# Minibinder mutations at the surface of a histidine kinase

A tryptophan on a helix, with acidic residues close by in the sequence, is the most distinctive residue of this site. The target is a multi-sensor hybrid histidine kinase from Thermaceae, possibly a single domain of it, and the binder is a helical minibinder of 90 residues. However reasonable they look, all the structures and binding effects here are computed rather than measured.

Target sequence: MSTKAQIVVEDLEAIKLYKHCDGYPAGVLPVLEPCVEAFLQRRGWDPEYLLARLVMAFGLAEEPQRQTGFLGYGLSGEWYADIEWIYRVRRDGSIEVRRTKESWWDAPEDEPWERHARLLTGEEVAEWQKAHRAEEERKAMRAFYGLEEEV

Starting binder sequence: QSVPELGQELVDLVDRYMESEAAAARVKELVALLETGKLSSAEQNAHFKEIFRLVDDHTPFEFSHGVGKAVQRFEKAVKRQGRERQAAAQ

Co-folded model of the target and the binder:
């Protein structure tokens, strides 16, 4: 089961970076935050170059085995119906983290997409990062101890 | 593109790439139900969620996004058709 996300940059929101796997905050922010910070410090605000740099940073951060020879990233002109998380990089370098609502599935094309995805507070984001890290540890423990296989 | 055309494109990709015959058959059943035009909005969403889950669970990673895009194109067409019918009725 894949947790999917899209990432957008202020002033270039028509082009959305799609992340096929691990799109929850613990899978995205450790790459996104340092990349945005370093980019702005060196180059200032340039959303086209920033978005290209983000594609590169996410591709380089993936372990080759998890890709199986295929990168799980793309650029799209549209929002996808099955994403769970949205990240918006603002020109001051801050990152809005949103979780899609149930209404995302019914969102009319002429409504602002923000209405159908809830903006999280920094505290909520931190809680989600802790929760996802704990789940990743439980999965690793199950795999290490050979917890089941089954049919 | 019309609902039946996009439904057939999705079915073709499902037949080509899904690794479970049972999952593929279920997706095709759901597509046929969605094409009837008889489902409520809530029923449509439940069916689309199930189709997306089946594709994600039963399609090799390198193809699952492409099949998912076909699901989304079909979904948009089905929902557009519903909106057009509702507007015409008012």
């Amino acid at each position: 089961m894949s947790t999917k996300a899209q990432i957008v940059v202020e002033d270039l929101e028509a082009i959305k970076l799609y992340k096929h796997c691990d799109g929850y905050p613990a899978g995205v922010l450790p790459v996104l935050e340092p990349c945005v910070e370093a980019f702005l410090q060196r180059r200032g605000w340039d959303p086209e170059y920033l978005l290209a740099r983000l594609v590169m940073a996410f591709g380089l951060a993936e372990e080759p085995q998890r890709q199986t020879g295929f990168l799980g990233y793309g650029l799209s002109g549209e929002w996808y119906a099955d994403i769970e998380w949205i990240y918006r990089v603002r020109r001051d370098g801050s990152i809005e983290v949103r979780r899609t609502k149930e209404s995302w599935w019914d969102a009319p094309e002429d409504e602002p997409w923000e209405r159908h995805a809830r903006l999280l507070t920094g505290e909520e984001v931190a809680e989600w990062q802790k929760a996802h890290r704990a789940e990743e540890e439980r999965k690793a423990m199950r795999a290490f101890y050979g917890l089941e296989e089954e049919v | 593109q019309s609902v039946p055309e996009l439904g057939q494109e999705l079915v073709d990709l499902v037949d080509r790439y899904m690794e479970s015959e049972a999952a593929a058959a279920r997706v095709k059943e759901l597509v046929a139900l969605l094409e009837t035009g008889k489902l409520s909005s809530a029923e449509q969403n439940a069916h689309f969620k199930e189709i997306f889950r089946l594709v994600d669970d039963h399609t090799p990673f390198e193809f699952s996004h492409g099949v998912g895009k076909a699901v989304q194109r079909f979904e948009k067409a089905v929902k557009r058709q519903g909106r057009e019918r509702q507007a015409a009725a008012q």

Each design makes one mutation in the template, meaning the best binder so far, and is compared with it.

1. What does asparagine in place of Lys69 do? It is predicted to impair binding, so the starting binder remains the template. In binder helix 4, lysine lies against the target's Tyr80, whereas asparagine hydrogen bonds to it. Contacts with the target's Phe70 and His20 disappear elsewhere, and the new bond may not repay these losses.

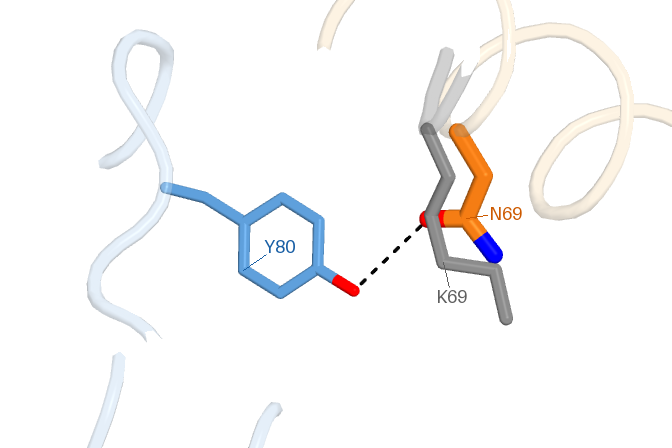
Asparagine in place of Lys69 beside the target's Tyr80, with the old side chain gray, the new one orange and the target blue. These views use one predicted model apiece and draw its polar contacts as dashes; the text counts only contacts that most of the models share.

2. How does asparagine in place of Gln72 fare? This design ranks far higher and becomes the template. Both amides, on helix 4, rest against the target's Tyr80 and hydrogen bond to the backbone of its Trp79 and Ala81. Asparagine adds a bond to the target's Glu78, and other binder residues pick up contacts with its Trp105, Ala81 and Glu109, although some contacts elsewhere lapse. The shorter side chain may let the helix settle closer while preserving the backbone bonds.

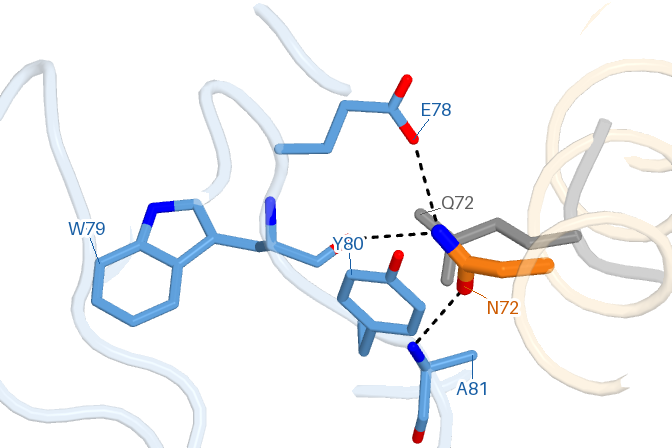
Asparagine in place of Gln72, with the target's Glu78, Trp79, Tyr80 and Ala81.

3. What follows from glutamine in place of Phe61? Predicted affinity falls, and Phe61 stays. From helix 4, the ring lies against the target's His20, Cys21 and Gly72, while glutamine touches Phe70 instead. A flat, nonpolar ring probably fits these target loops better than a flexible amide.

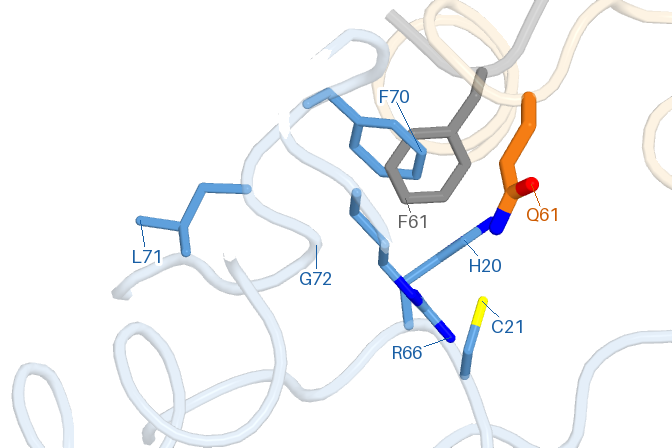
Glutamine in place of Phe61, near the target's His20, Cys21, Phe70 and Gly72.

4. What is the effect of asparagine in place of Phe48? The mutation is predicted to be very damaging and is not kept. Either side chain reaches the target's Trp105 from helix 3, but a small polar amide presumably covers the tryptophan much less well than an aromatic ring does. A contact can persist and still lose much of its value.

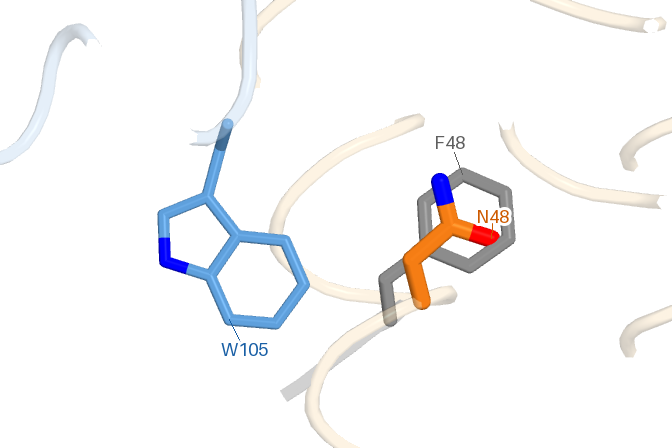
Asparagine in place of Phe48, beside the target's Trp105.

5. Where does phenylalanine in place of Lys49 rank? It ranks far lower, leaving the template unchanged. This helix 3 lysine both leans on the target's Trp105 and forms a salt bridge with its Glu102. Phenylalanine keeps the tryptophan contact but cannot pair with the acid, which is the likely cost.

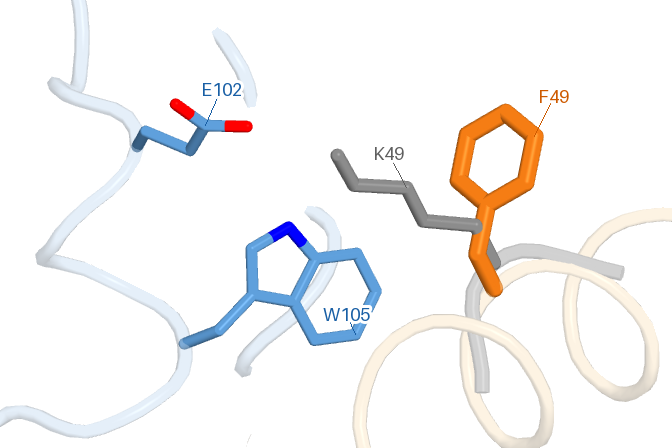
Phenylalanine in place of Lys49, with the target's Glu102 and Trp105.

6. What happens with tyrosine in place of Glu75? The mutation is predicted to improve binding, and it joins Asn72 in the template. On helix 4, glutamate touches only the target's Ala81. Tyrosine retains that contact, lies against the target's Trp105 and hydrogen bonds to the tryptophan's backbone. A ring tipped with a hydroxyl seems well suited to a spot offering both nonpolar surface and a backbone partner.

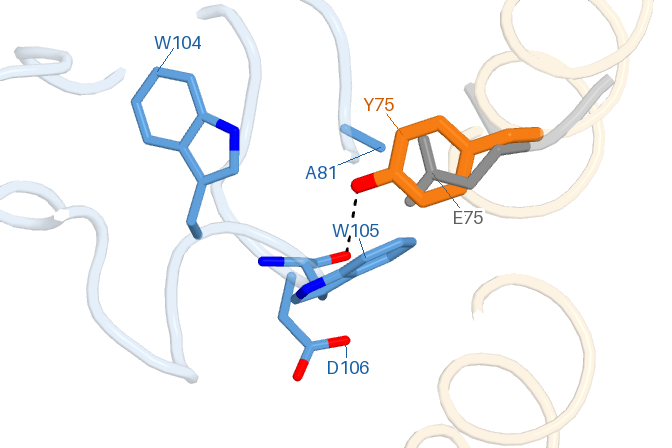
Tyrosine in place of Glu75, with the target's Ala81, Trp104, Trp105 and Asp106.

7. How does arginine in place of Tyr75 compare? This design is expected to be a weaker binder, so tyrosine is retained. Arginine also touches the target's Ala81 and Trp105 and bonds to the latter's backbone, so its own contacts do not explain the result. Its flexibility may matter, as may losses elsewhere, including the contact between binder Phe52 and target Ala81.

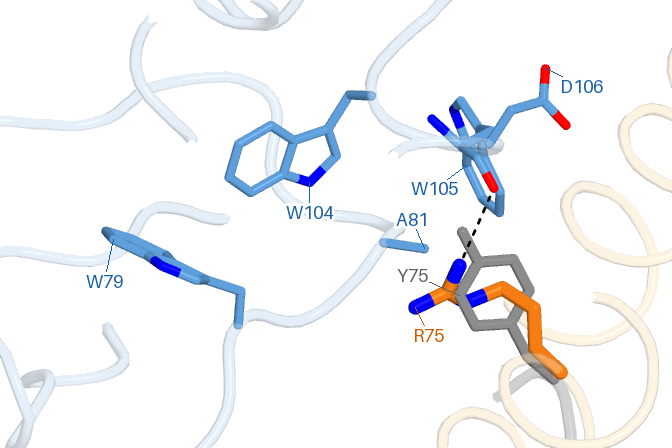
Arginine in place of Tyr75, near the target's Trp79, Ala81 and Trp105.

8. What comes of arginine in place of Asn72? The design ranks lower and is set aside. Arginine still touches the target's Tyr80 and gains a salt bridge with its Asp82. However, it gives up the backbone bonds to the target's Trp79 and Ala81 and brings a positive charge near its Lys4. Those costs appear to outweigh the new charge pair.

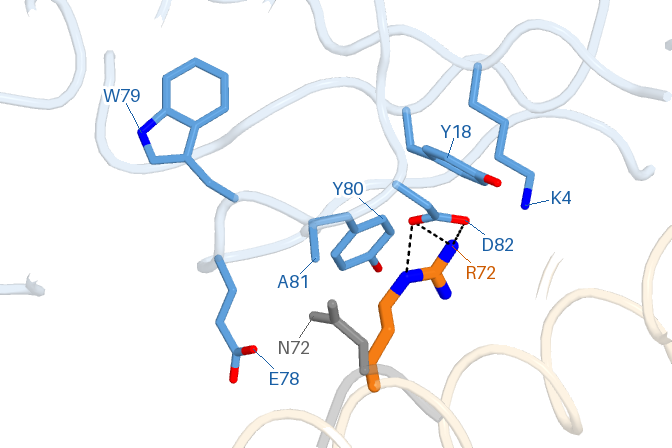
Arginine in place of Asn72, among the target's Lys4, Trp79, Tyr80, Ala81 and Asp82.

9. What does arginine in place of Lys76 do? It is predicted to be tolerated, with about the same ranking, and the template keeps lysine. From helix 4, lysine pairs with the target's Glu78 and bonds to the backbone of its Trp79. Arginine pairs with the target's Glu109 instead, apparently an even trade.

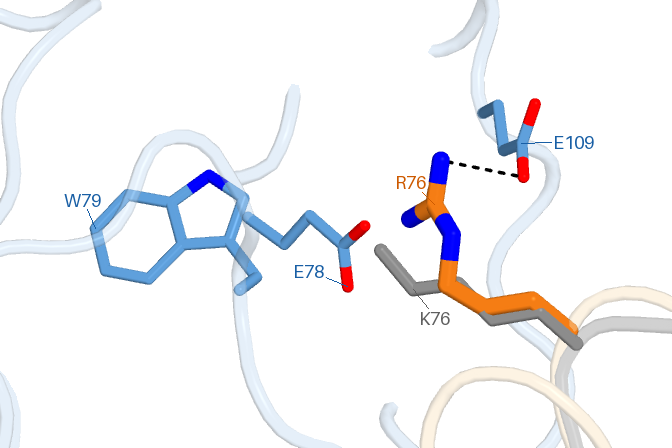
Arginine in place of Lys76, with the target's Glu78, Trp79 and Glu109.

10. How does the binder respond to glutamate in place of Asn72? Its predicted affinity falls, so Asn72 remains. Glutamate maintains contact with the target's Tyr80 and the bond to its Ala81 backbone, but loses the bond to its Trp79 backbone. An amide can both donate and accept hydrogen bonds, while a carboxylate only accepts, which may account for the difference.

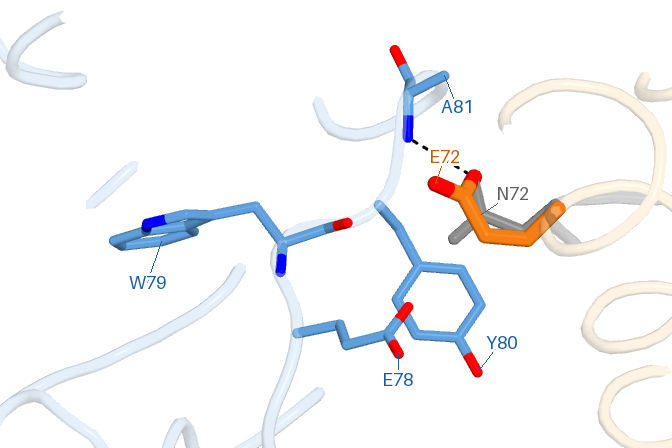
Glutamate in place of Asn72, with the target's Glu78, Trp79, Tyr80 and Ala81.

11. What is the result of glutamine in place of Arg16? Predicted affinity is essentially unchanged, and the mutation is not carried forward. The position lies in helix 1, where neither side chain makes a lasting contact with the target, which fits the neutral result.

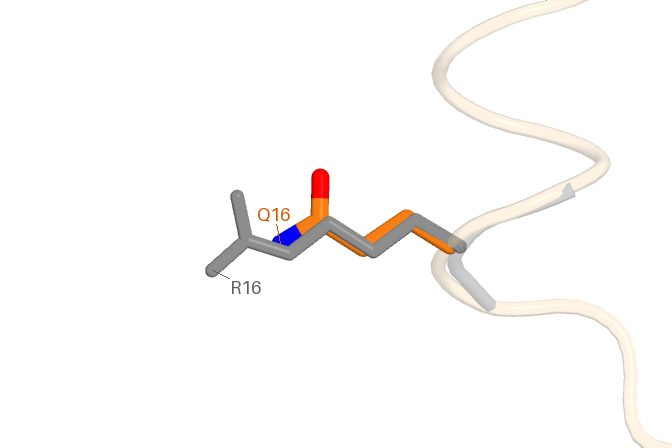
Glutamine in place of Arg16, with no target residue near enough to be drawn.

12. Where does lysine in place of Glu62 rank? It ranks about level with the template, which stays as it is. Both side chains, on helix 4, lie against the target's Phe70. Since the charge reverses with little effect, the contact probably depends on the hydrocarbon stretch that they share.

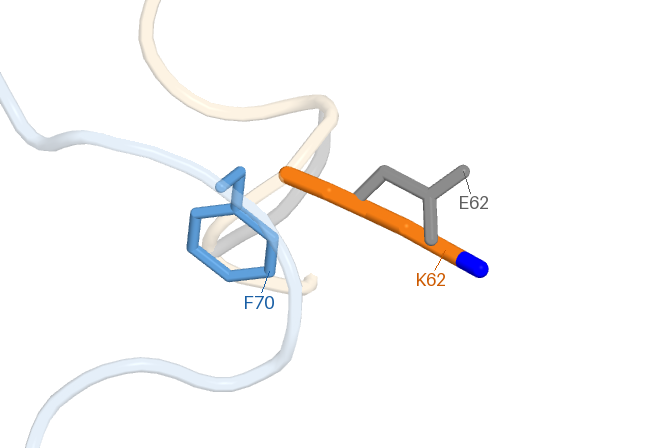
Lysine in place of Glu62, beside the target's Phe70.

13. What happens with arginine in place of Phe52? A much weaker binder is expected, and Phe52 is kept. This helix 3 ring sits against the target's Ala81, Asp82 and Trp105. Arginine forms a salt bridge with that aspartate but leaves the alanine and tryptophan and approaches the target's positive Lys4. The binder's Asp56 and Asp57 also lose hydrogen bonds. Lost packing and charge repulsion plausibly both contribute.

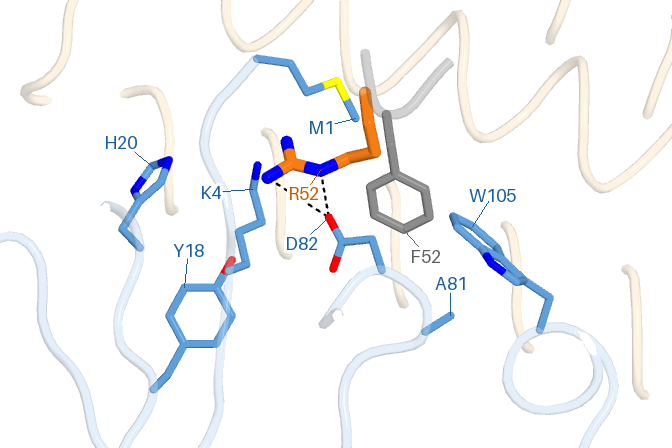
Arginine in place of Phe52, among the target's Lys4, Ala81, Asp82 and Trp105.

14. How does methionine in place of Tyr75 fare? It is predicted to be damaging, and the template is unchanged. Methionine reaches the target's Ala81 and Trp105 as tyrosine does, but makes no hydrogen bond to the tryptophan's backbone. Nonpolar contact alone seems insufficient to replace the ring and its hydroxyl.

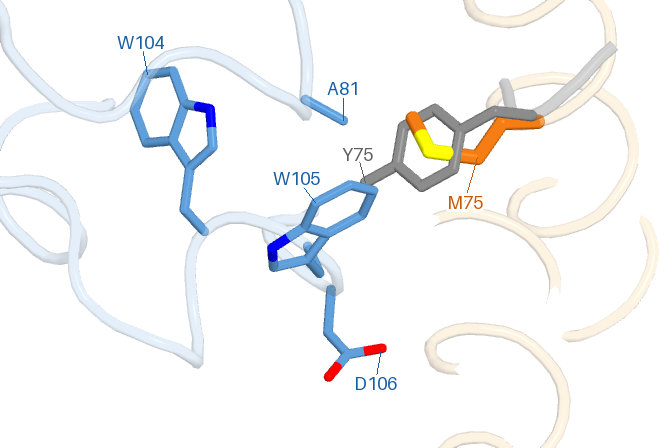
Methionine in place of Tyr75, with the target's Ala81, Trp104, Trp105 and Asp106.

15. What follows from isoleucine in place of Tyr75? Predicted affinity falls sharply, and tyrosine stays. Isoleucine touches the target's Ala81 but loses both the packing and the backbone bond at its Trp105, probably because the branched side chain is too short. The binder's Phe52 and Asp56 lose contacts as well.

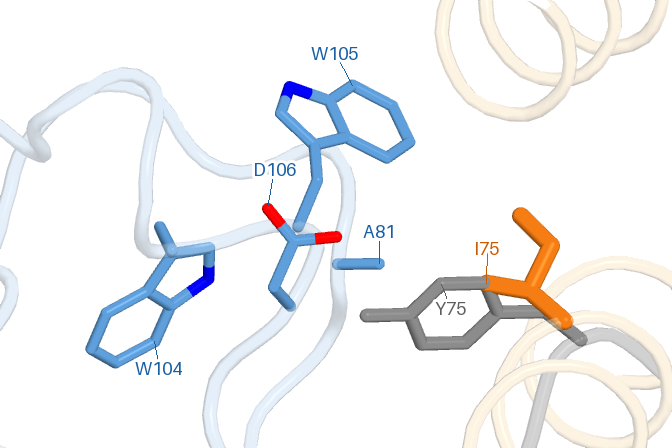
Isoleucine in place of Tyr75, with the target's Ala81, Trp104, Trp105 and Asp106.

The best binder overall is design 6, which carries asparagine in place of Gln72 and tyrosine in place of Glu75. It ranks far higher than the starting binder, and its interface is predicted with confidence.

Final binder sequence: QSVPELGQELVDLVDRYMESEAAAARVKELVALLETGKLSSAEQNAHFKEIFRLVDDHTPFEFSHGVGKAVNRFYKAVKRQGRERQAAAQ

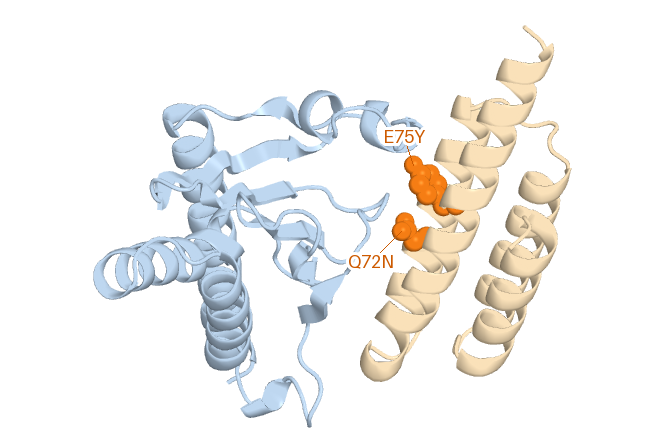
The whole final complex, with the target pale blue, the binder pale orange and the side chains that differ from the start as orange spheres.

The predictions favor a binder that surrounds the target's Trp105 from helices 3 and 4. That means aromatic rings at binder positions 48 and 52, a lysine at 49 that also pairs with the target's Glu102, and a tyrosine at 75 that combines packing with a backbone hydrogen bond. They also favor a short amide at position 72, facing the backbone of the target's Trp79 and Ala81, and a phenylalanine at 61, against its His20, Cys21 and Gly72. Binder positions 16, 62 and 76 tolerate the mutations tried there.

The predictions disfavor polar replacements for the interface phenylalanines, removing the charge at 49, shortening binder Lys69 to asparagine, an acid at 72, and short or flexible side chains at 75. They also argue against reaching for the target's Asp82 with arginine from position 52 or 72, where the salt bridge displaces existing contacts and puts a positive charge beside the target's Lys4.